The patch of the target that this binder covers is mostly greasy, with a few polar and charged spots around it. Phenylalanine, leucine, valine and alanine side chains from two helices and several strands make up its middle, while an arginine, an asparagine, a histidine and some exposed strand backbone offer places for polar contacts. The target is the lasso peptide biosynthesis B2 protein from Parasphingorhabdus sp.; proteins of this family are proteases that cut the leader from a precursor peptide. Nobody has measured binding here: the structures and the effects described below are all computed by a structure prediction model.

Target sequence: MGIENMQLKKGLSLLGRIWRLPWQKKLLLTEALIWLTIARIAHMILPFRHFIKVYGVVNQSSPQSVGQDISFLASGICTSIMRVAAVLPFETRCLPQSFAAQMMLSRRRISTTTYLGVHKDRKQRYSGISGSVAHAWVRVGEKIVIGGDTASDFTPVAQYSRSE

Starting binder, a 78-residue helical minibinder: MDFEFEIIMEALLGSPNPEEKIDKVIDALEKKYSFEEMLKLLKKLEKYYKEEGDEEKFKKFLKIKDEIIKRLEERLKQ

The predicted pose of the binder on its target:
């Protein structure tokens, strides 16, 4: 049992875990891959003003109360998006993820609210830092399904809702 | 064009009360852009929105641009 055999057994274990996934989750991962790739291409080609239309009507809000089945489905969809985004070789941050979420959630007639915001930190007037100063996050019902980990660090400037 | 700057300007254009958000937007933008860079980007966006042909959106952009520049100049005097 050499180093090559250990790496092969590790690879086979990963394939076994993927193989055991329910069909529904495999389909979600595939759909997420497709939409994240489309989102990346769209961000390279289109001005943001066309891209923003995907998020729906400006200055609108989706219901805070949704059925438990809708909440579980939305969470599962967005978890699949985040899982695929984590392993992709190209950058797929909050904006491509929110685009993919809009396309996948809209296909299932799930209403969303998307927020665009700016970073709260006011310590420096000019830094030249290449870090992100804008963030997008998506809400379904009461839950932030995309971008929630860092959403509290940002002040919302605008919101958009896609009603289904 | 810097995609992030465009995102923030589109967010301001979509805000119902953009004047209430401008100081927070400037605070965020100052972390990444100098005053000169912001002026250059605003000038590029002005040409862009003018050529787009949506008069109401262009008029709103001009009001936001003028207010941003005014507040940036006030900050430089302090």
């Amino acid at each position: 049992m050499g180093i090559e055999n250990m790496q092969l057994k590790k690879g086979l274990s990963l394939l076994g875990r993927i193989w055991r996934l329910p069909w529904q989750k495999k389909l979600l991962l595939t759909e997420a891959l497709i939409w994240l790739t489309i989102a990346r291409i769209a961000h390279m080609i289109l001005p943001f003003r066309h891209f923003i239309k995907v998020y729906g009507v400006v200055n609108q809000s989706s219901p805070q109360s949704v059925g438990q089945d809708i909440s579980f489905l939305a969470s599962g969809i967005c978890t699949s998006i985040m899982r695929v985004a984590a392993v992709l070789p190209f950058e797929t941050r909050c904006l491509p993820q929110s685009f993919a979420a809009q396309m996948m959630l809209s296909r299932r007639r799930i209403s969303t609210t998307t927020y665009l915001g700016v970073h709260k930190d006011r310590k420096q007037r000019y830094s030249g830092i290449s870090g992100s100063v804008a963030h997008a996050w998506v809400r379904v019902g009461e839950k932030i399904v995309i971008g929630g980990d860092t959403a509290s660090d940002f002040t919302p400037v605008a919101q958009y809702s896609r009603s289904e | 064009m810097d995609f992030e700057f465009e995102i923030i300007m589109e967010a301001l254009l979509g805000s119902p009360n953009p004047e209430e958000k401008i100081d927070k937007v400037i605070d965020a933008l100052e972390k990444k852009y100098s005053f000169e860079e912001m002026l250059k980007l605003l000038k590029k966006l002005e040409k862009y929105y003018k050529e787009e042909g949506d008069e109401e959106k262009f008029k709103k952009f001009l009001k936001i641009k003028d207010e941003i520049i005014k507040r940036l100049e006030e900050r430089l005097k302090q």

In the starting model, the binder's first helix does much of the work. Its Phe3 and Ile7 sit against the target's Phe48 and Leu95, Ile8 meets Val118 and Ala134, and Ala11 touches Leu116 and Val157. The second helix runs past Val118, Thr155 and Val157, with Lys31 and Lys32 near His119 and Val133. On the third helix, Tyr48 and Glu52 both reach the target's Arg49. This design is the first template, and each mutant is compared with the template of its moment.

Checked E30M in silico; looks like a wash. Residue 30 is on the binder's second helix, and neither the original glutamate nor the new methionine makes a steady contact with the target. The substitution trades a charge for a flexible, greasy side chain, but with no partner on the target, that probably matters little to the interface. The template stays as it was.

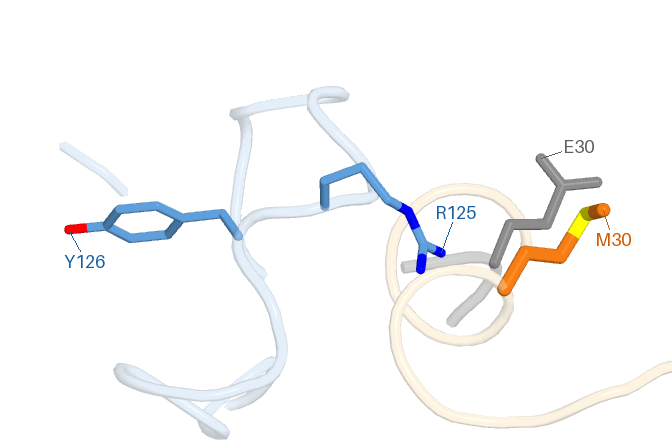
Close-up of E30M, with the old side chain in gray, the new one in orange and the target's Arg125 and Tyr126 in blue. Only one of the repeated predictions is pictured each time, with dashes for its possible hydrogen bonds; the text counts only contacts that most of the models share.

What happens to predicted binding with K24R + Q78I is that it stays put. Lys24, on the second helix, lies against the target's Thr155; arginine keeps that contact and adds one with Val118. Residue 78, at the binder's tail end, touches nothing steadily as glutamine or as isoleucine. Arginine keeps lysine's positive charge, so the chemistry at position 24 changes little, and the extra contact brings no visible gain. Neither substitution is kept.

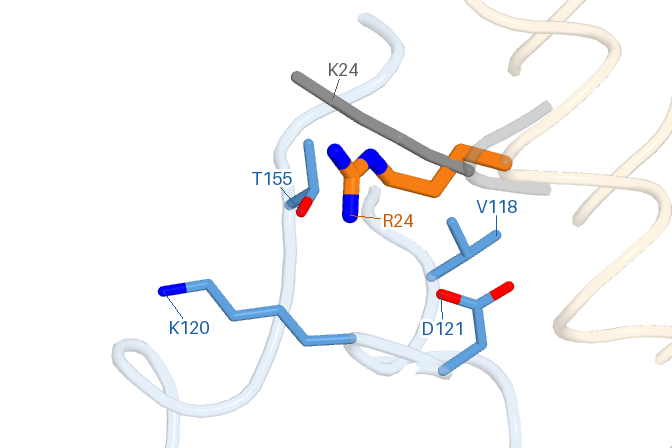
Close-up of K24R, with the target's Val118, Lys120, Asp121 and Thr155.

P16H in the binder is expected to leave affinity for the target intact. Pro16 sits in the loop after the first helix and rests against the target's Asn59. In the mutant, that packing gives way to a hydrogen bond from the backbone of His16 to Asn59, and the backbone of nearby Gly14 forms another. A polar neighbor like asparagine can plausibly be satisfied either way, though the contacts don't say why two new hydrogen bonds count for so little. Proline remains in the template.

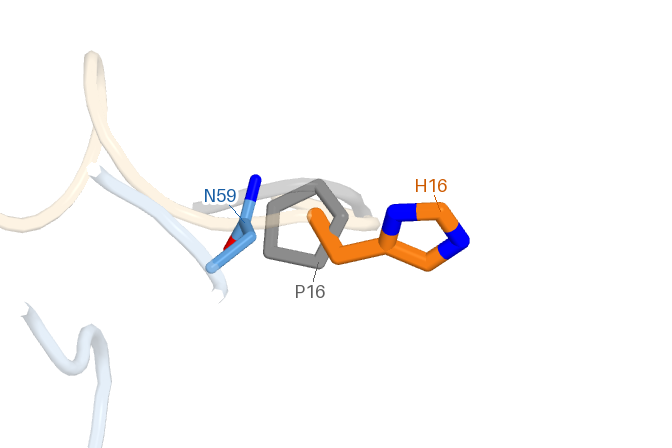
Close-up of P16H beside the target's Asn59.

Model says F58Y leaves the interface with the target intact. Residue 58 is on the fourth helix, away from the target, and has no steady contact with it before or after. Tyrosine is phenylalanine plus a hydroxyl group, so this is a small change in a place the target doesn't reach. The template carries on with Phe58.

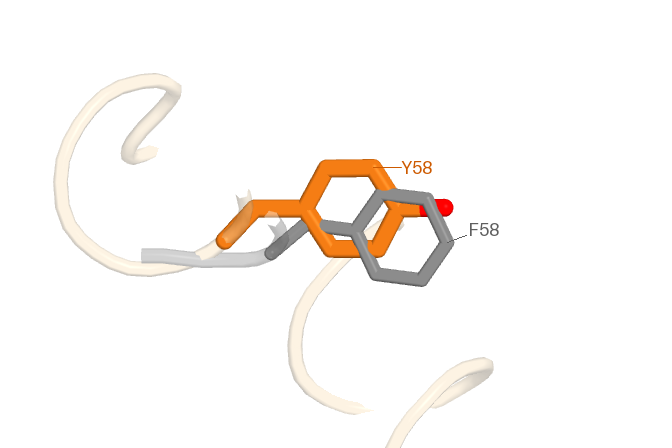
Close-up of F58Y, where no target residue is close enough to be drawn.

Checked E4D in silico; looks like a wash. Glu4, on the first helix, touches the target's Ser132, Val133 and Ala134, and its side chain hydrogen-bonds to the backbone of Val133 and Ala134. Aspartate keeps the bond to Val133's backbone and gains one to Ser132, but loses its hold on Ala134, as might be expected of a shorter acid. Elsewhere, the binder's Phe3 loses its contacts with Phe48 and Leu95, Val25 lets go of Val118, and Gly14's backbone picks up a hydrogen bond to Asn59. Why these losses don't show in the outcome is unclear. Glutamate stays.

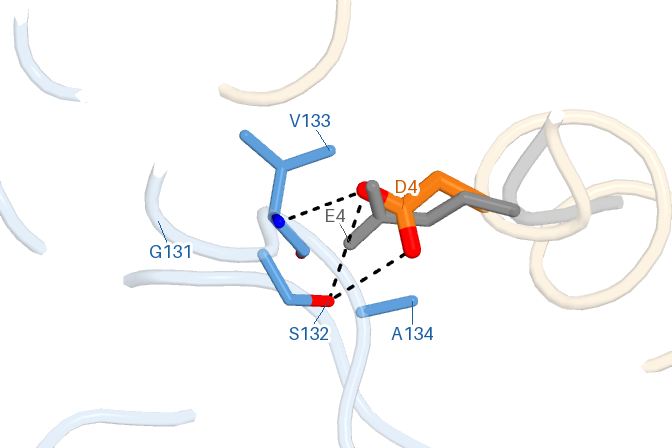
Close-up of E4D, with the target's Gly131, Ser132, Val133 and Ala134.

What happens to predicted binding with K32N + R75K is that it stays put. Lys32, on the second helix, rests against the target's Val133. Asparagine keeps that contact and adds a side-chain hydrogen bond to the backbone of Gly131, while neighboring Lys31 loses its contact with Asp121. Residue 75, on the fourth helix, has no steady contact either way, and arginine to lysine preserves its charge. One polar contact gained and another contact lost may roughly cancel. Both substitutions are dropped.

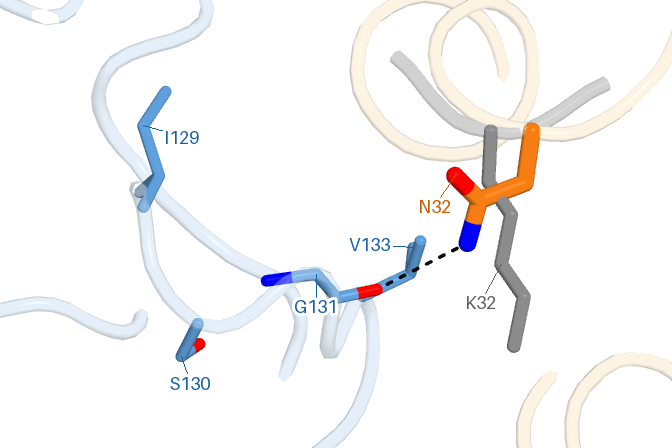
Close-up of K32N, with the target's Ile129, Ser130, Gly131 and Val133.

K21N in the binder is expected to leave affinity for the target intact. Lys21, near the start of the second helix, touches Val157 and hydrogen-bonds through its side chain to the backbone of Pro156. Asparagine still touches Val157 but loses the hydrogen bond, perhaps because its side chain is shorter. By this prediction, that bond is not essential. Lysine remains in the template.

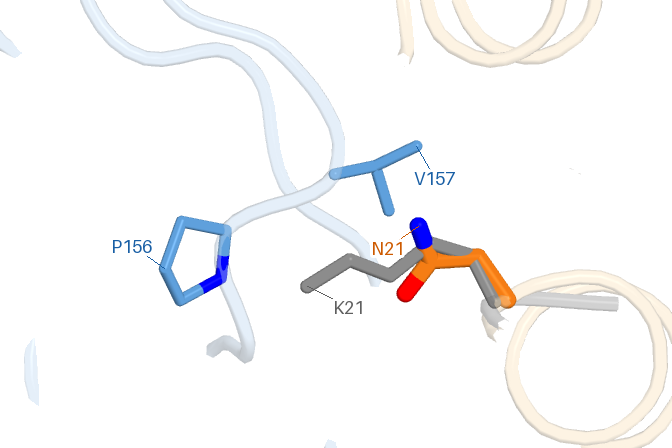
Close-up of K21N, with the target's Pro156 and Val157.

Model says Y48E strengthens the interface with the target. Tyr48, on the third helix, lies against the target's Arg49. Glutamate keeps the contact and adds a salt bridge to the same arginine. The likely reason is charge: a negative side chain suits a positive one better than a neutral ring does. The ranking is plainly better, so Y48E is carried forward and the template now has Glu48.

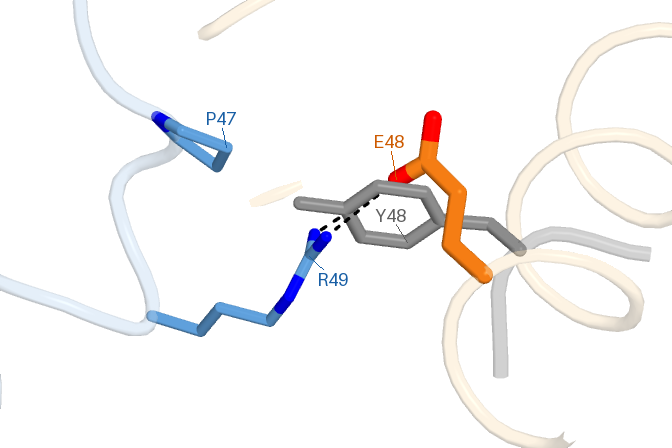
Close-up of Y48E, with the target's Pro47 and Arg49.

Checked K24L in silico; looks like a wash. With leucine at position 24, the contact with Thr155 survives and one with Val118 appears, just as with arginine. This time, however, the binder's Val25 gives up its own contact with Val118. The greasy side chain may only be replacing its neighbor there, leaving little net change. Lys24 stays, alongside the new Glu48.

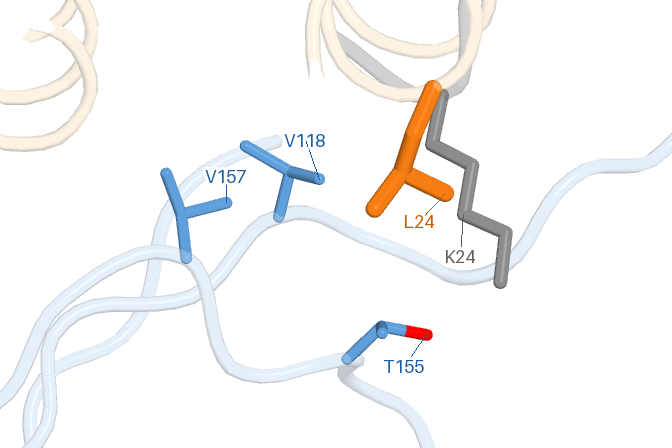
Close-up of K24L, with the target's Val118, Thr155 and Val157.

What happens to predicted binding with K31R is that it stays put. Lys31, on the second helix, hydrogen-bonds to the target's His119. Arginine sits against the same histidine without that hydrogen bond, while the binder's Ile8 gains a contact with Val133. Both side chains are long and positively charged, which may be why the swap is so mild. The template keeps its lysine.

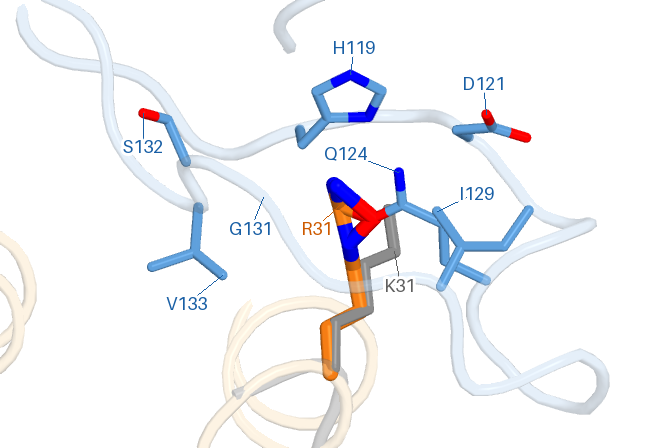
Close-up of K31R, with the target's His119, Asp121, Gln124, Ile129, Gly131, Ser132 and Val133.

K21Y in the binder is expected to leave affinity for the target intact. Tyrosine loses lysine's hydrogen bond to the backbone of Pro156, holds on to Val157 and adds Thr155. Around it, Ile7 gains Ala134 and Ile8 gains Val133, but Lys24 loses Thr155 and Ala28 loses Val118. The broad aromatic ring offers more surface for contact, yet gains and losses seem to offset each other. Lys21 stays in the template.

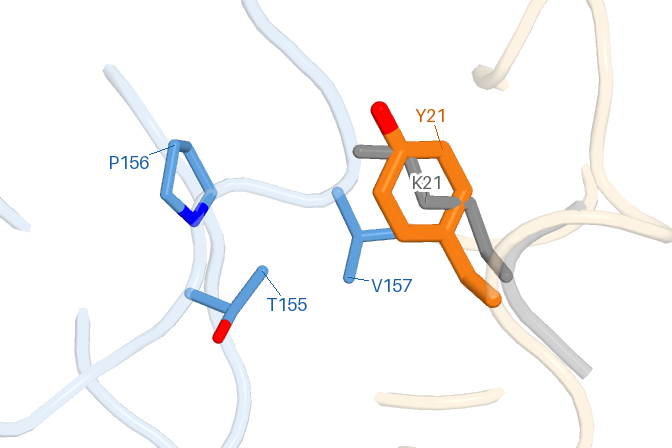
Close-up of K21Y in the Glu48 template, with the target's Thr155, Pro156 and Val157.

Model says I7L + K32V leaves the interface with the target intact. Ile7, on the first helix, touches the target's Phe48, Leu95 and Leu116; leucine keeps all three and adds Ala134. On the second helix, valine touches Val133 just as lysine did. Glu4, meanwhile, loses its contact with Ser132. Isoleucine and leucine are equal in size and equally greasy, so a quiet result at position 7 is no surprise. Neither substitution is taken up.

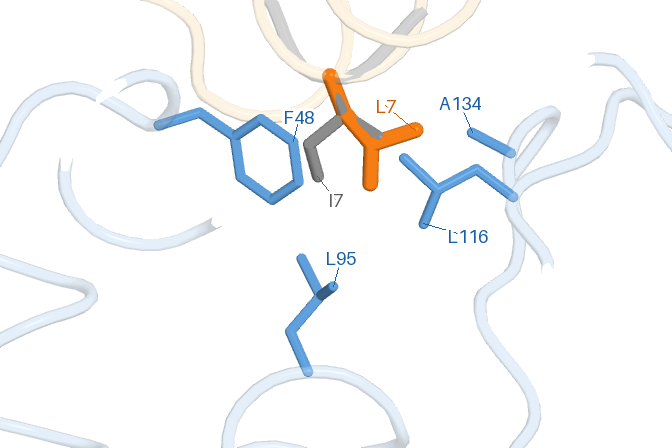
Close-up of I7L, with the target's Phe48, Leu95, Leu116 and Ala134.

Checked I7M + E52D in silico; looks like a binder upgrade. Met7 keeps the target's Phe48 and Leu95, gives up Leu116, and reaches Ala134, His135 and Ala136. On the third helix, Asp52 keeps both the contact and the salt bridge that Glu52 makes with Arg49. Methionine's long, flexible side chain may suit this greasy stretch, but the two substitutions were never tested apart, so the credit can't be assigned to either. Both enter the template, joining Glu48.

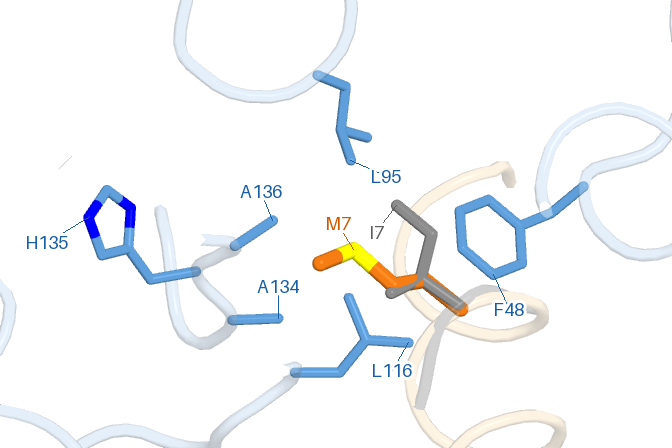
Close-up of I7M, with the target's Phe48, Leu95, Leu116, Ala134, His135 and Ala136.

What happens to predicted binding with K21Y, now in the Met7 and Asp52 background, is that it stays put. As before, tyrosine swaps the hydrogen bond to Pro156's backbone for a contact with Thr155 and keeps Val157. Phe3 gains Leu46 and Pro47, and Ile8 gains Val133, while Glu6 loses Pro47, Met7 loses Ala136 and Val25 loses Val118. The ring's extra surface again seems to be paid for elsewhere. Lysine holds its place.

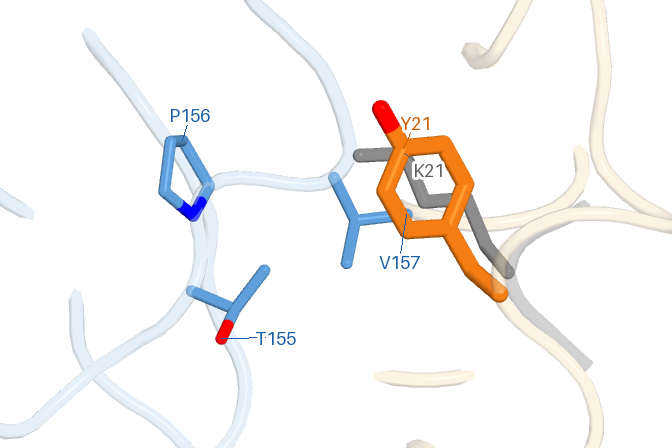
Close-up of K21Y in the Met7 and Asp52 template, with the target's Thr155, Pro156 and Val157.

K31L in the binder is expected to leave affinity for the target intact. In this template, Lys31 touches the target's Val133, and leucine does the same. The positive charge is gone, but it had no charged partner here, which may explain the small effect. The substitution is not adopted.

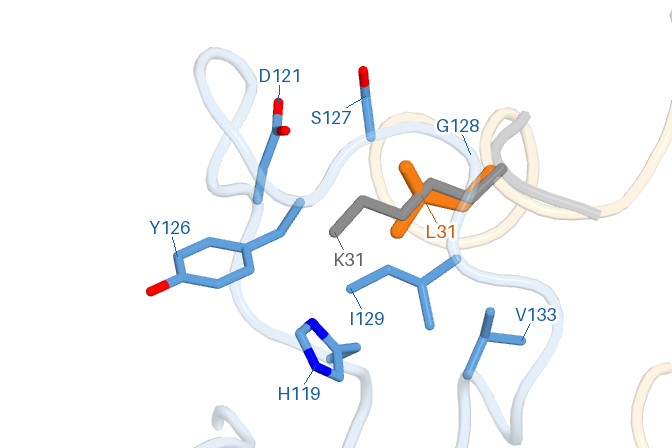
Close-up of K31L, with the target's His119, Asp121, Tyr126, Ser127, Gly128, Ile129 and Val133.

The best design overall is therefore the starting binder with Y48E, I7M and E52D, and it is predicted to be better than the start, with a confident modelled interface.

Final binder: MDFEFEMIMEALLGSPNPEEKIDKVIDALEKKYSFEEMLKLLKKLEKEYKEDGDEEKFKKFLKIKDEIIKRLEERLKQ

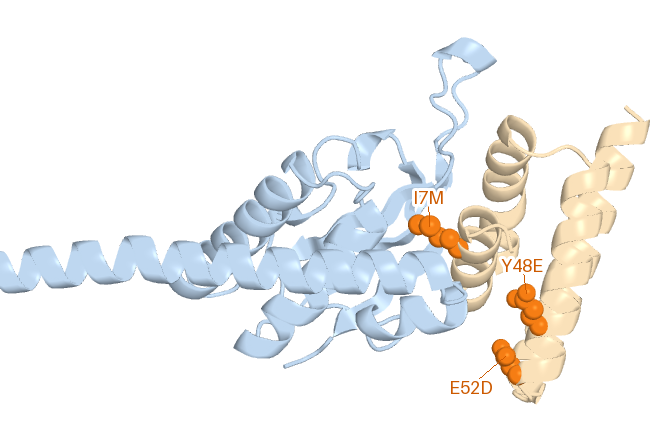
The whole final complex, with the target in pale blue, the binder in pale orange and the side chains that differ from the start as orange spheres.

What does this target want from a binder? The clearest lesson is at its Arg49, where the predictions favor acids on the third helix. Glutamate at position 48 beats tyrosine on its own, and position 52 holds its salt bridge as either glutamate or aspartate. On the first helix, position 7 calls for a greasy side chain facing Phe48 and Leu95. Isoleucine and leucine seem interchangeable there, and methionine may be better still, though its gain came together with E52D. Position 4 accepts either acid beside Ser132 and Val133.

The second helix is forgiving. Positions 21, 24, 31 and 32 take polar or greasy replacements with little predicted change, so a new contact there is no promise of a gain. Phe3, Ile8, Ala11, Val25 and Ala28 were never varied, but their greasy surroundings suggest keeping them small or nonpolar as they are. No mutant ranked worse, so what to avoid is inference: positive charge facing Arg49, polar groups buried against Phe48 and Leu95, and effort spent on positions such as 30 and 58, which don't touch the target.